# Nanobody edits at the surface of a Georgenia hexapeptide repeat protein

Target, a transferase family hexapeptide repeat protein from Georgenia (possibly a single domain): MRPTHVELEDDDGTVLRYFHHDNGGGLVESSASVHPTAFVAAGAYVDPGAQVGAGARVGAGAWIDRRAVVGEGAVVGQDAHVGRRAVVGPDAVVGPRARIGQDARIGSRVSVPVDSQVEAGAAIAVARRQGGIGTAA

Starting nanobody: DVQLVESGGGLVQPGGSLRLSCAASESISGIRRLAWYRQGPGEQRELVAVIFRRGSANYADSVKGRFTISRDNAKNMVYLLMSNLRPEDTAVYYCNRMPPSPWGQGTQVTVSS

Structure prediction before any mutation:
């Protein structure tokens, strides 16, 4: 069953409210900022304070963690995790099941391979050819 | 990442009870939100219940009052006690964090006469 929104009360009484995003049906917490033209697939979550820019696409099961930023036109693959306060630059591609560590910064148009892990705080500023994890500029 | 293995599923009559278990490969005490999900034939996987680190629990409306989620941080276990089961509870049940990480195999629950 899928309710119109999901309410969770945590241990200290804070209520989190997730609403279905019109474009794709994914869950967006009430304090997140998701542009109407962004696609957030069903089964994806956008957590408190996160931002998802115009034209971005967030795949099924993906997790946009607290205060993370997904730039305009960026693609976050299925089941990927964009860690707390991480930044995915415009038109970047985060491959399926990739894990972007907290505070990591992925540069514009950079591709992060499927199943890869980007360390917390890492900066990948230069686009690379298909394959391994990019190197910071 | 913690690996979570579900067990305890089976065939049960309507109105019956069943207890599912979820064993973690490592400590769950730091995992803020643990949950049970289920997926019926041809359906999307849905959230059933969520339990926070210190025990606050939240339930989907369809199971509220019939299901109880619990966690034992010392034993690295998550449980789902299901009572007054109905045919529509038939599904593969999965344990995971919320939001989920990679899925385990799940455990089948079938409610049928």
């Amino acid at each position: 069953m899928r309710p119109t929104h999901v309410e969770l009360e945590d241990d200290d009484g804070t209520v989190l409210r997730y609403f279905h995003h019109d474009n794709g049906g994914g869950l967006v917490e009430s304090s997140a900022s998701v542009h109407p033209t962004a696609f957030v697939a069903a089964g994806a979550y956008v957590d408190p304070g996160a931002q998802v820019g115009a034209g971005a696409r967030v795949g099924a099961g993906a997790w946009i963690d607290r205060r993370a930023v997904v730039g305009e036109g960026a693609v976050v693959g299925q089941d990927a995790h964009v860690g707390r306060r991480a930044v995915v630059g415009p038109d970047a591609v985060v491959g399926p099941r990739a894990r972007i560590g907290q505070d990591a910064r992925i540069g514009s148009r950079v591709s992060v391979p499927v199943d890869s892990q980007v360390e917390a705080g890492a900066a990948i500023a230069v686009a690379r050819r298909q394959g391994g994890i990019g190197t910071a500029a | 990442d913690v690996q979570l293995v579900e067990s305890g599923g089976g065939l049960v009559q309507p109105g019956g009870s069943l207890r599912l278990s979820c064993a973690a490969s490592e400590s769950i005490s730091g995992i803020r939100r643990l949950a049970w999900y289920r997926q019926g034939p041809g359906e999307q996987r849905e959230l059933v219940a969520v339990i926070f680190r210190r025990g606050s629990a939240n339930y989907a409306d369809s199971v509220k009052g019939r299901f109880t989620i619990s966690r034992d941080n010392a034993k690295n276990m998550v449980y789902l006690l299901m009572s007054n089961l109905r045919p529509e509870d038939t599904a593969v049940y999965y344990c995971n964090r919320m939001p989920p990480s990679p899925w385990g195999q799940g455990t089948q629950v079938t409610v049928s006469s």

The site on the target combines strand residues, including Leu8, Glu9, Asp10, Leu16, Tyr18 and Tyr45, with loop residues such as Asp11, Asp47, Trp63 and Asp65. The binder's CDR2 lies along the stretch from Leu8 to Asp11, CDR1 reaches Tyr18 and Asp47, and CDR3 meets Tyr45 and Trp63.

All structures and effects reported here are computed, not measured. Numbering runs sequentially along each chain, without an antibody scheme. Each design is built on the running best, initially the starting nanobody, and compared with it.

## CDR2 beside the acidic turn

The first design carries p.Phe52Arg. The binder's Phe52 packs against target Leu8, Glu9, Asp10 and Asp11. Were the binder to take on this edit, the predicted result would be a large loss of binding. No reliable pose emerges. Although arginine complements the nearby acids, charge probably cannot replace a flat, nonpolar ring against Leu8.

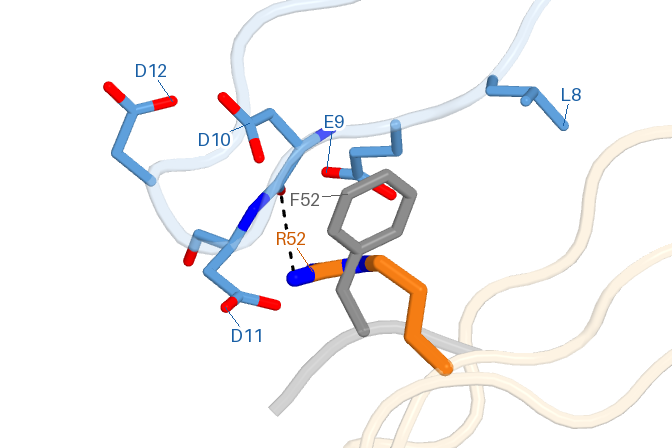
The p.Phe52Arg edit beside target residues Leu8 to Asp12, with the old side chain in gray, the new one in orange and the target in blue. Here and below, any dashes link polar atoms that lie close in one sampled model; a bond that most other predictions lack is treated as absent in the text.

The next design, p.Phe52Tyr, adds a hydroxyl to that same ring. Per the prediction, it appears to compromise binding severely, and the complex is again uncertain. With both substitutions faring poorly, the space seems to suit a wholly nonpolar ring, with little room or no partner for a polar tip.

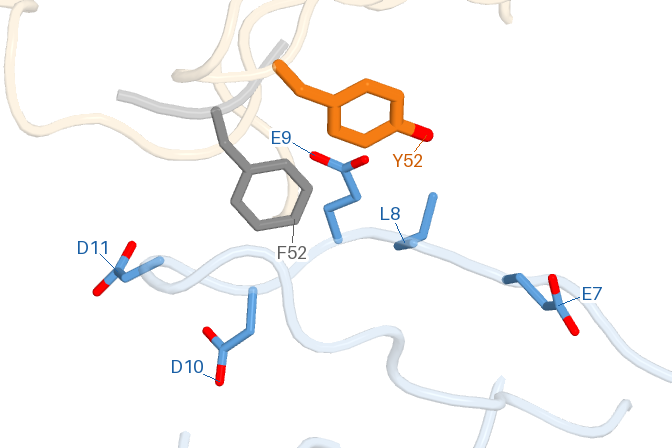
The p.Phe52Tyr edit with target residues Glu7 to Asp11.

The edit p.Arg54Asp changes a residue that rests on target Asp11 and forms a backbone hydrogen bond with it. If it is applied, binding is expected to fall sharply. The variant has no dependable pose, plausibly because the target's run of acids from Glu9 to Asp12 repels another carboxylate.

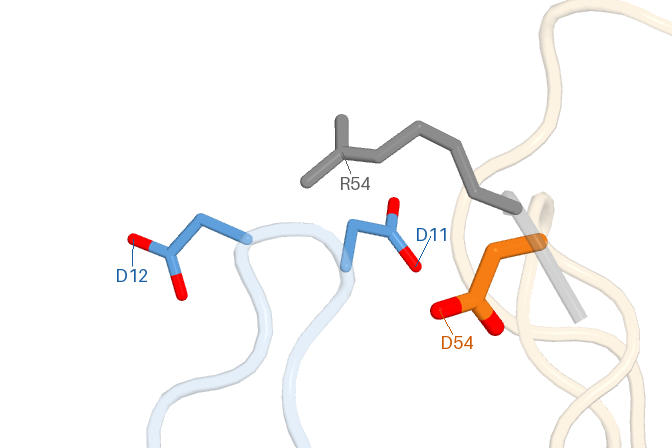
The p.Arg54Asp edit near target Asp11 and Asp12.

## CDR1 at Tyr18 and Asp47

In p.Arg33Asn, the outgoing arginine hydrogen-bonds to target Tyr18 and forms a salt bridge with Asp47. Were the binder to adopt it, the modelled result would be weaker binding. The new contacts cannot be assigned with confidence, but a short, neutral asparagine cannot form the salt bridge and may not reach Tyr18.

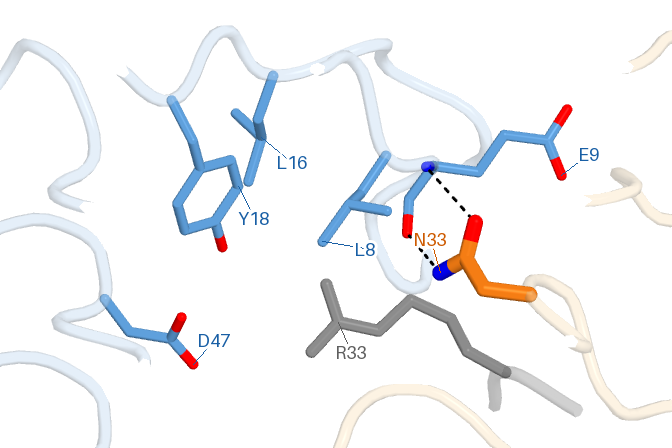
The p.Arg33Asn edit with target Leu8, Leu16, Tyr18 and Asp47.

## The tip and flank of CDR2

The edit p.Ser56Glu replaces a serine that sits against target Asp11 and hydrogen-bonds to it through both backbone and side chain. In the computation, it appears to weaken binding greatly, leaving no settled pose. Glutamate probably brings both unwanted bulk and a like charge to the acidic turn.

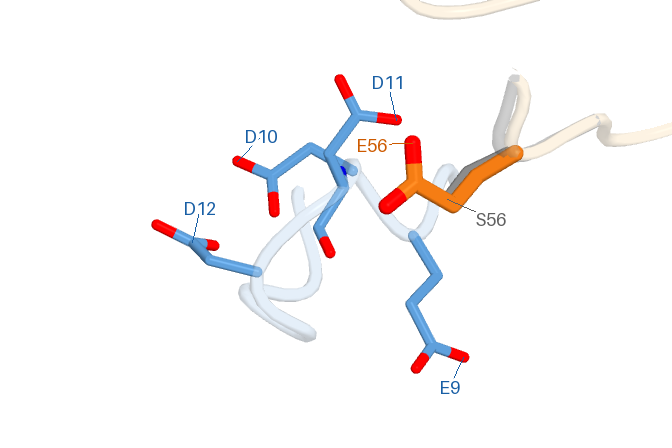
The p.Ser56Glu variant laid onto the earlier pose, beside target residues Glu9 to Asp12.

The edit p.Ser56Ala removes the hydroxyl with which that serine engages Asp11. If it is applied, predicted binding goes up. Ala56 keeps the backbone hydrogen bond and packs against both Asp10 and Asp11, suggesting that a snug fit matters more here than the side-chain hydrogen bond. This design becomes the running best.

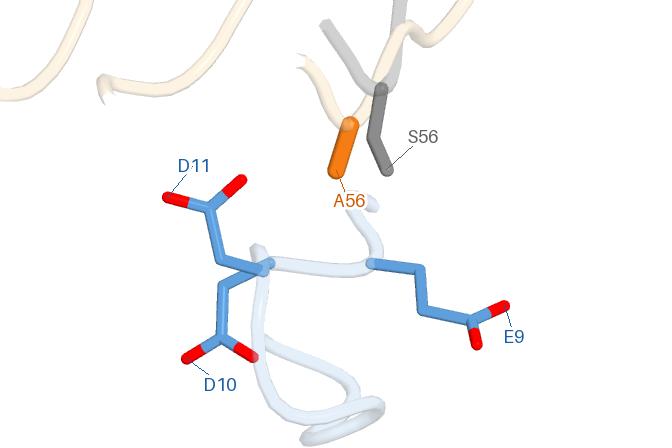
The p.Ser56Ala edit with target Glu9, Asp10 and Asp11.

The following design is p.Arg53Phe + p.Ala56Ile. Arg53 makes a backbone hydrogen bond to target Asp11, and Ala56 nestles against Asp10 and Asp11. Were the binder to take on both, a large loss of binding would be expected. No trustworthy pose results. Lost positive charge or added bulk could be responsible, and this design alone cannot separate them.

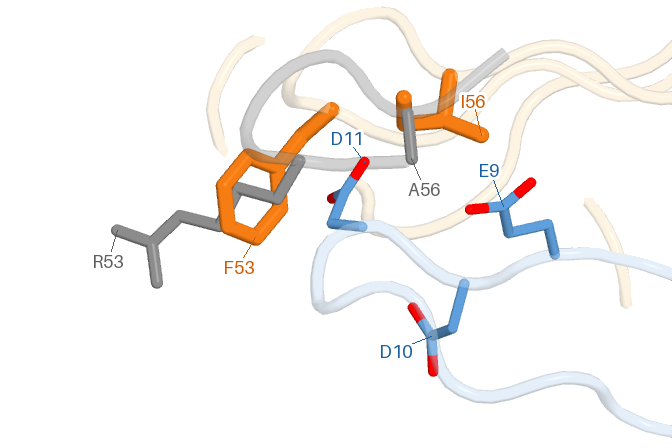
The p.Arg53Phe + p.Ala56Ile edits near target Glu9, Asp10 and Asp11.

The pair p.Asn58Ile + p.Pro100Ala spans CDR2 and CDR3. Asn58 packs on target Leu8 and hydrogen-bonds to the Glu9 backbone, while Pro100 only grazes Tyr45. As modelled, the pair appears to compromise binding heavily, and the binder's placement is unresolved. Isoleucine cannot make that hydrogen bond and alanine may loosen CDR3, so either could contribute.

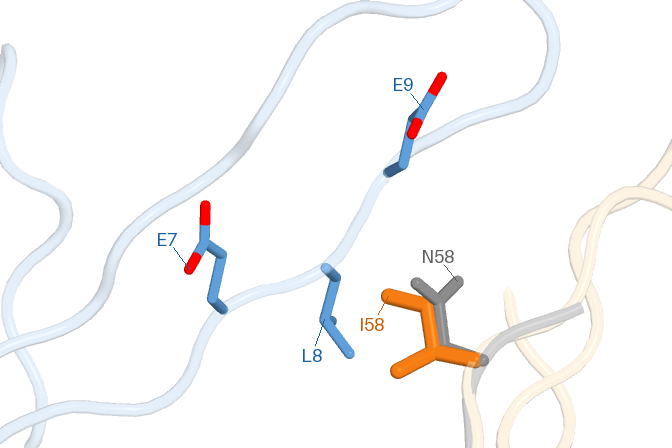
The variant carrying p.Asn58Ile laid onto the earlier pose, with target Glu7, Leu8 and Glu9.

The edit p.Arg54Gly removes a side chain that, in the running best, lies against target Asp11 and forms a salt bridge with Asp12. If it is applied, computed binding drops steeply. Gly54 retains only the backbone hydrogen bond to Asp11. The likely cost is the loss of packing and charge, perhaps with extra loop flexibility.

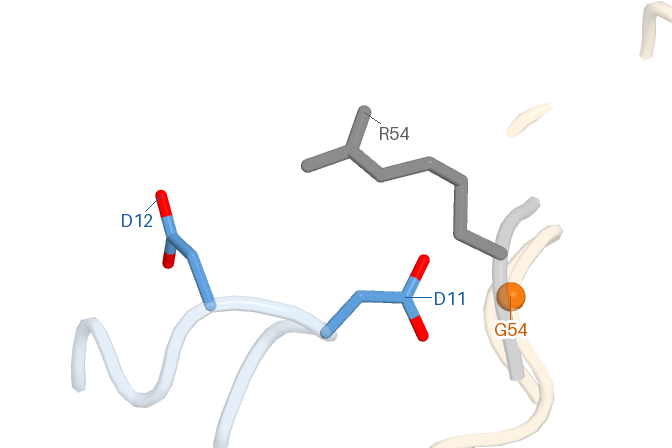
The p.Arg54Gly edit beside target Asp11 and Asp12.

The edit p.Arg54Tyr puts a neutral ring in place of the same arginine. Were the binder to carry it, the prediction would be a loss of binding, though smaller than with glycine. Tyr54 preserves the packing and backbone hydrogen bond at Asp11 but not the Asp12 salt bridge. Elsewhere, binder Arg32 loses its salt bridge to target Asp65 and moves away from the like-charged Arg66. Bulk at position 54 seems to compensate only partly for positive charge.

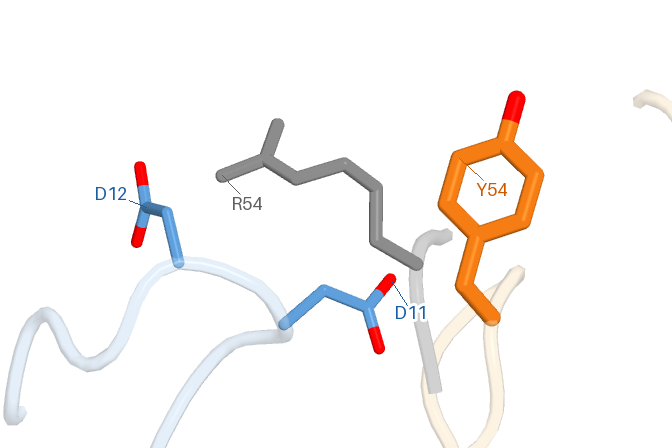
The p.Arg54Tyr edit beside target Asp11 and Asp12.

Next, p.Ala56Ile is made alone, where alanine contacts target Asp10 and Asp11. Per the prediction, it appears to impair binding severely, with no credible pose. This edit is thus enough to explain the earlier result with p.Arg53Phe, whose own effect remains unknown. Alongside the glutamate result, it suggests that position 56 has room only for a small side chain.

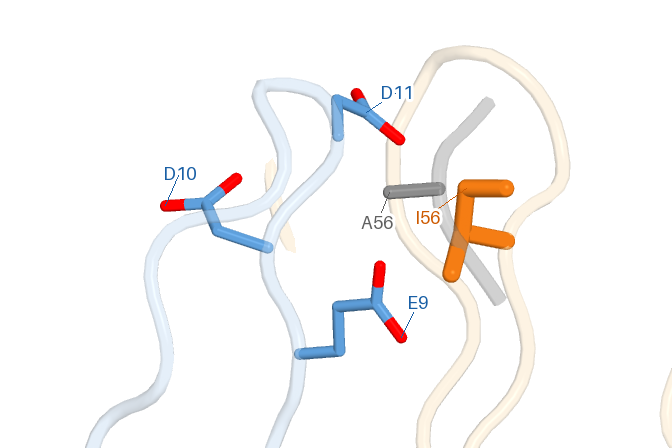
The p.Ala56Ile edit with target Glu9, Asp10 and Asp11.

## CDR3 and CDR1 around Tyr45

The edit p.Pro99Arg replaces a proline packed against target Tyr45 and Trp63. If it is applied, binding is predicted to go down markedly. The pose becomes uncertain. Proline offers a compact, rigid surface to the two aromatic rings, which a long, charged side chain probably cannot reproduce.

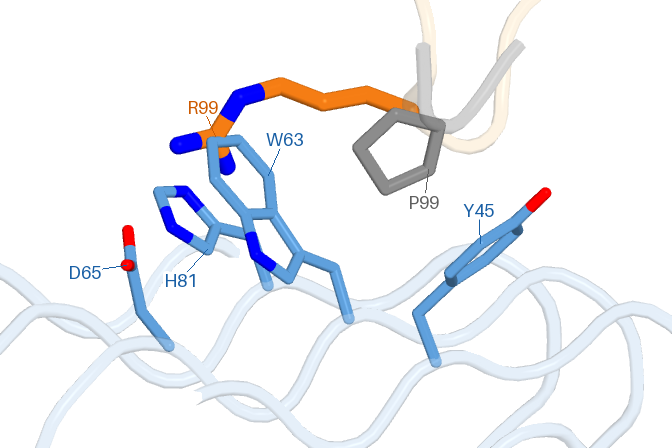
The p.Pro99Arg variant laid onto the earlier pose, with target Tyr45, Trp63, Asp65 and His81.

In p.Arg33Lys + p.Pro99Asn, the original residues engage target Tyr18 and Asp47, and Tyr45 and Trp63, respectively. Were both edits made, the expected result would be a loss of binding. Lys33 keeps the Tyr18 hydrogen bond and packs on Tyr45 but lacks the Asp47 salt bridge. Asn99 leaves both rings and merely brushes Gly43. Binder Arg32 trades target Asp65 for Asp10 and moves away from Arg84. The binder seems to shift on the site, although neither edit can be singled out.

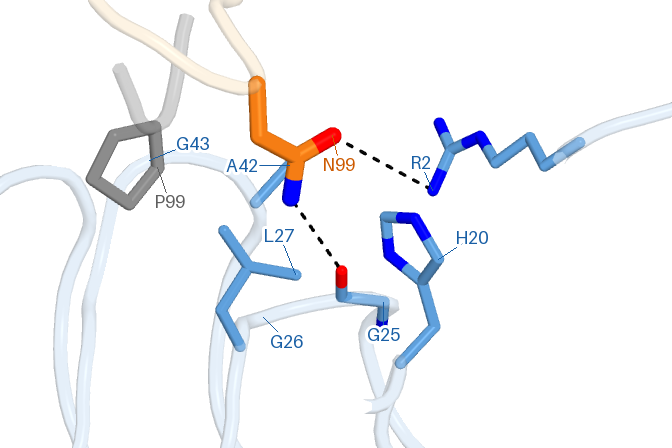
The p.Pro99Asn edit with the old binder laid onto the new pose, near target His20, Leu27, Ala42 and Gly43.

## CDR2 at the strand edge

The edit p.Asn58Ile now stands alone, replacing the amide that touches target Leu8 and bonds to the Glu9 backbone. In the computation, it appears to compromise binding severely, and no firm pose is found. It therefore suffices to explain the earlier paired result, leaving the effect of p.Pro100Ala open. An exposed strand backbone probably needs a polar partner, even beside a leucine.

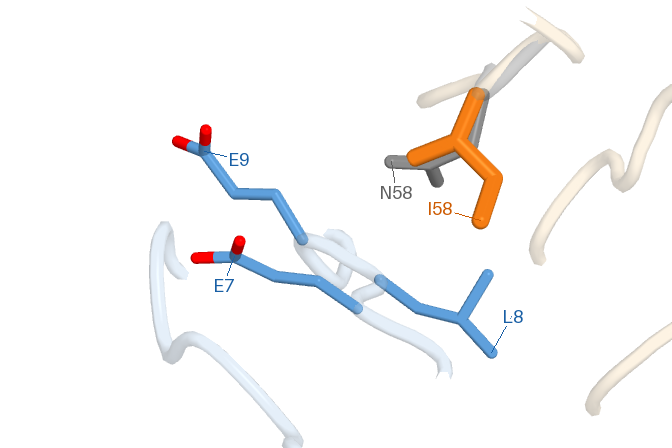
The p.Asn58Ile variant laid onto the earlier pose, with target Glu7, Leu8 and Glu9.

## CDR3 and the CDR2 tip

The edit p.Ser101Gly alters a residue with no consistent target contact. If it is applied, predicted binding goes up. Gly101 makes no steady contact either, so the contacts do not explain the gain, though added backbone freedom after two prolines may help CDR3 settle. This design becomes the running best.

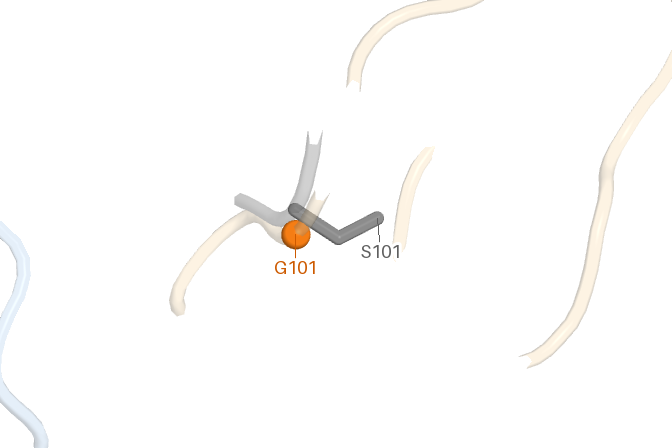
The p.Ser101Gly edit, with no target residue close enough to be drawn.

In p.Arg54Lys + p.Met98Phe, the outgoing arginine engages target Asp11 and Asp12, and the methionine packs on Leu8 and Tyr45. Were the binder to take on both, the predicted result would be an improvement in binding. Lys54 keeps the positive charge and the Asp11 contacts, though not the Asp12 salt bridge. Phe98 adds Tyr18 to methionine's contacts, and binder Arg32 now packs on target Arg84. Fuller aromatic packing is a plausible cause, but neither edit is tested alone. Both are carried forward.

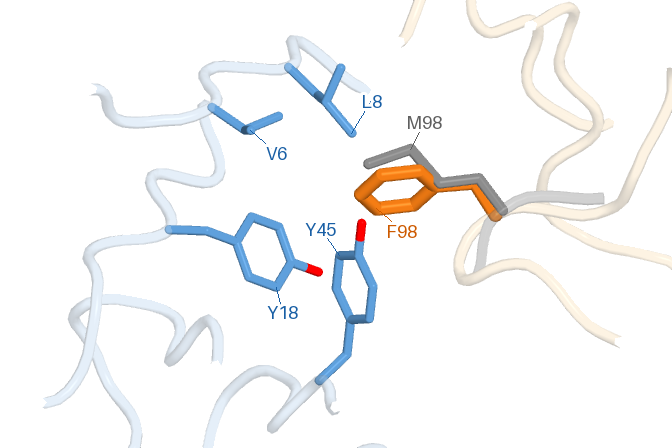
The p.Met98Phe edit with target Val6, Leu8, Tyr18 and Tyr45.

## The whole interface

The best design overall is p.Arg54Lys + p.Ser56Ala + p.Met98Phe + p.Ser101Gly. It has a confidently modelled interface and is predicted to bind far better than the starting nanobody.

Final nanobody: DVQLVESGGGLVQPGGSLRLSCAASESISGIRRLAWYRQGPGEQRELVAVIFRKGAANYADSVKGRFTISRDNAKNMVYLLMSNLRPEDTAVYYCNRFPPGPWGQGTQVTVSS

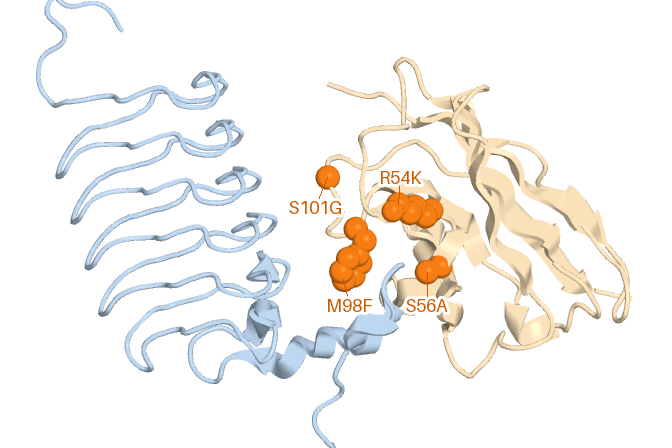
The final complex, with the target in pale blue, the binder in pale orange and the side chains that differ from the start as orange spheres.

At the target's acidic turn, the predictions favor a CDR2 whose backbone at positions 53 to 56 hydrogen-bonds to Asp11, with a long, positive side chain at 54 and a small alanine at 56. Along the adjoining strand, they favor Phe52 against Leu8 and Leu16, and the amide of Asn58 at the Glu9 backbone.

Around the target's aromatic residues, they favor Arg33 linking Tyr18 and Asp47, and Pro99 against Tyr45 and Trp63. Phenylalanine at 98 fits among Leu8, Tyr18 and Tyr45, with support only from a paired edit, and glycine is preferred to serine at 101. The predictions argue against acids at 54 or 56, an uncharged residue at 54, bulk at 56, a polar tip at 52, a nonpolar replacement for Asn58, and loss of Arg33 or Pro99.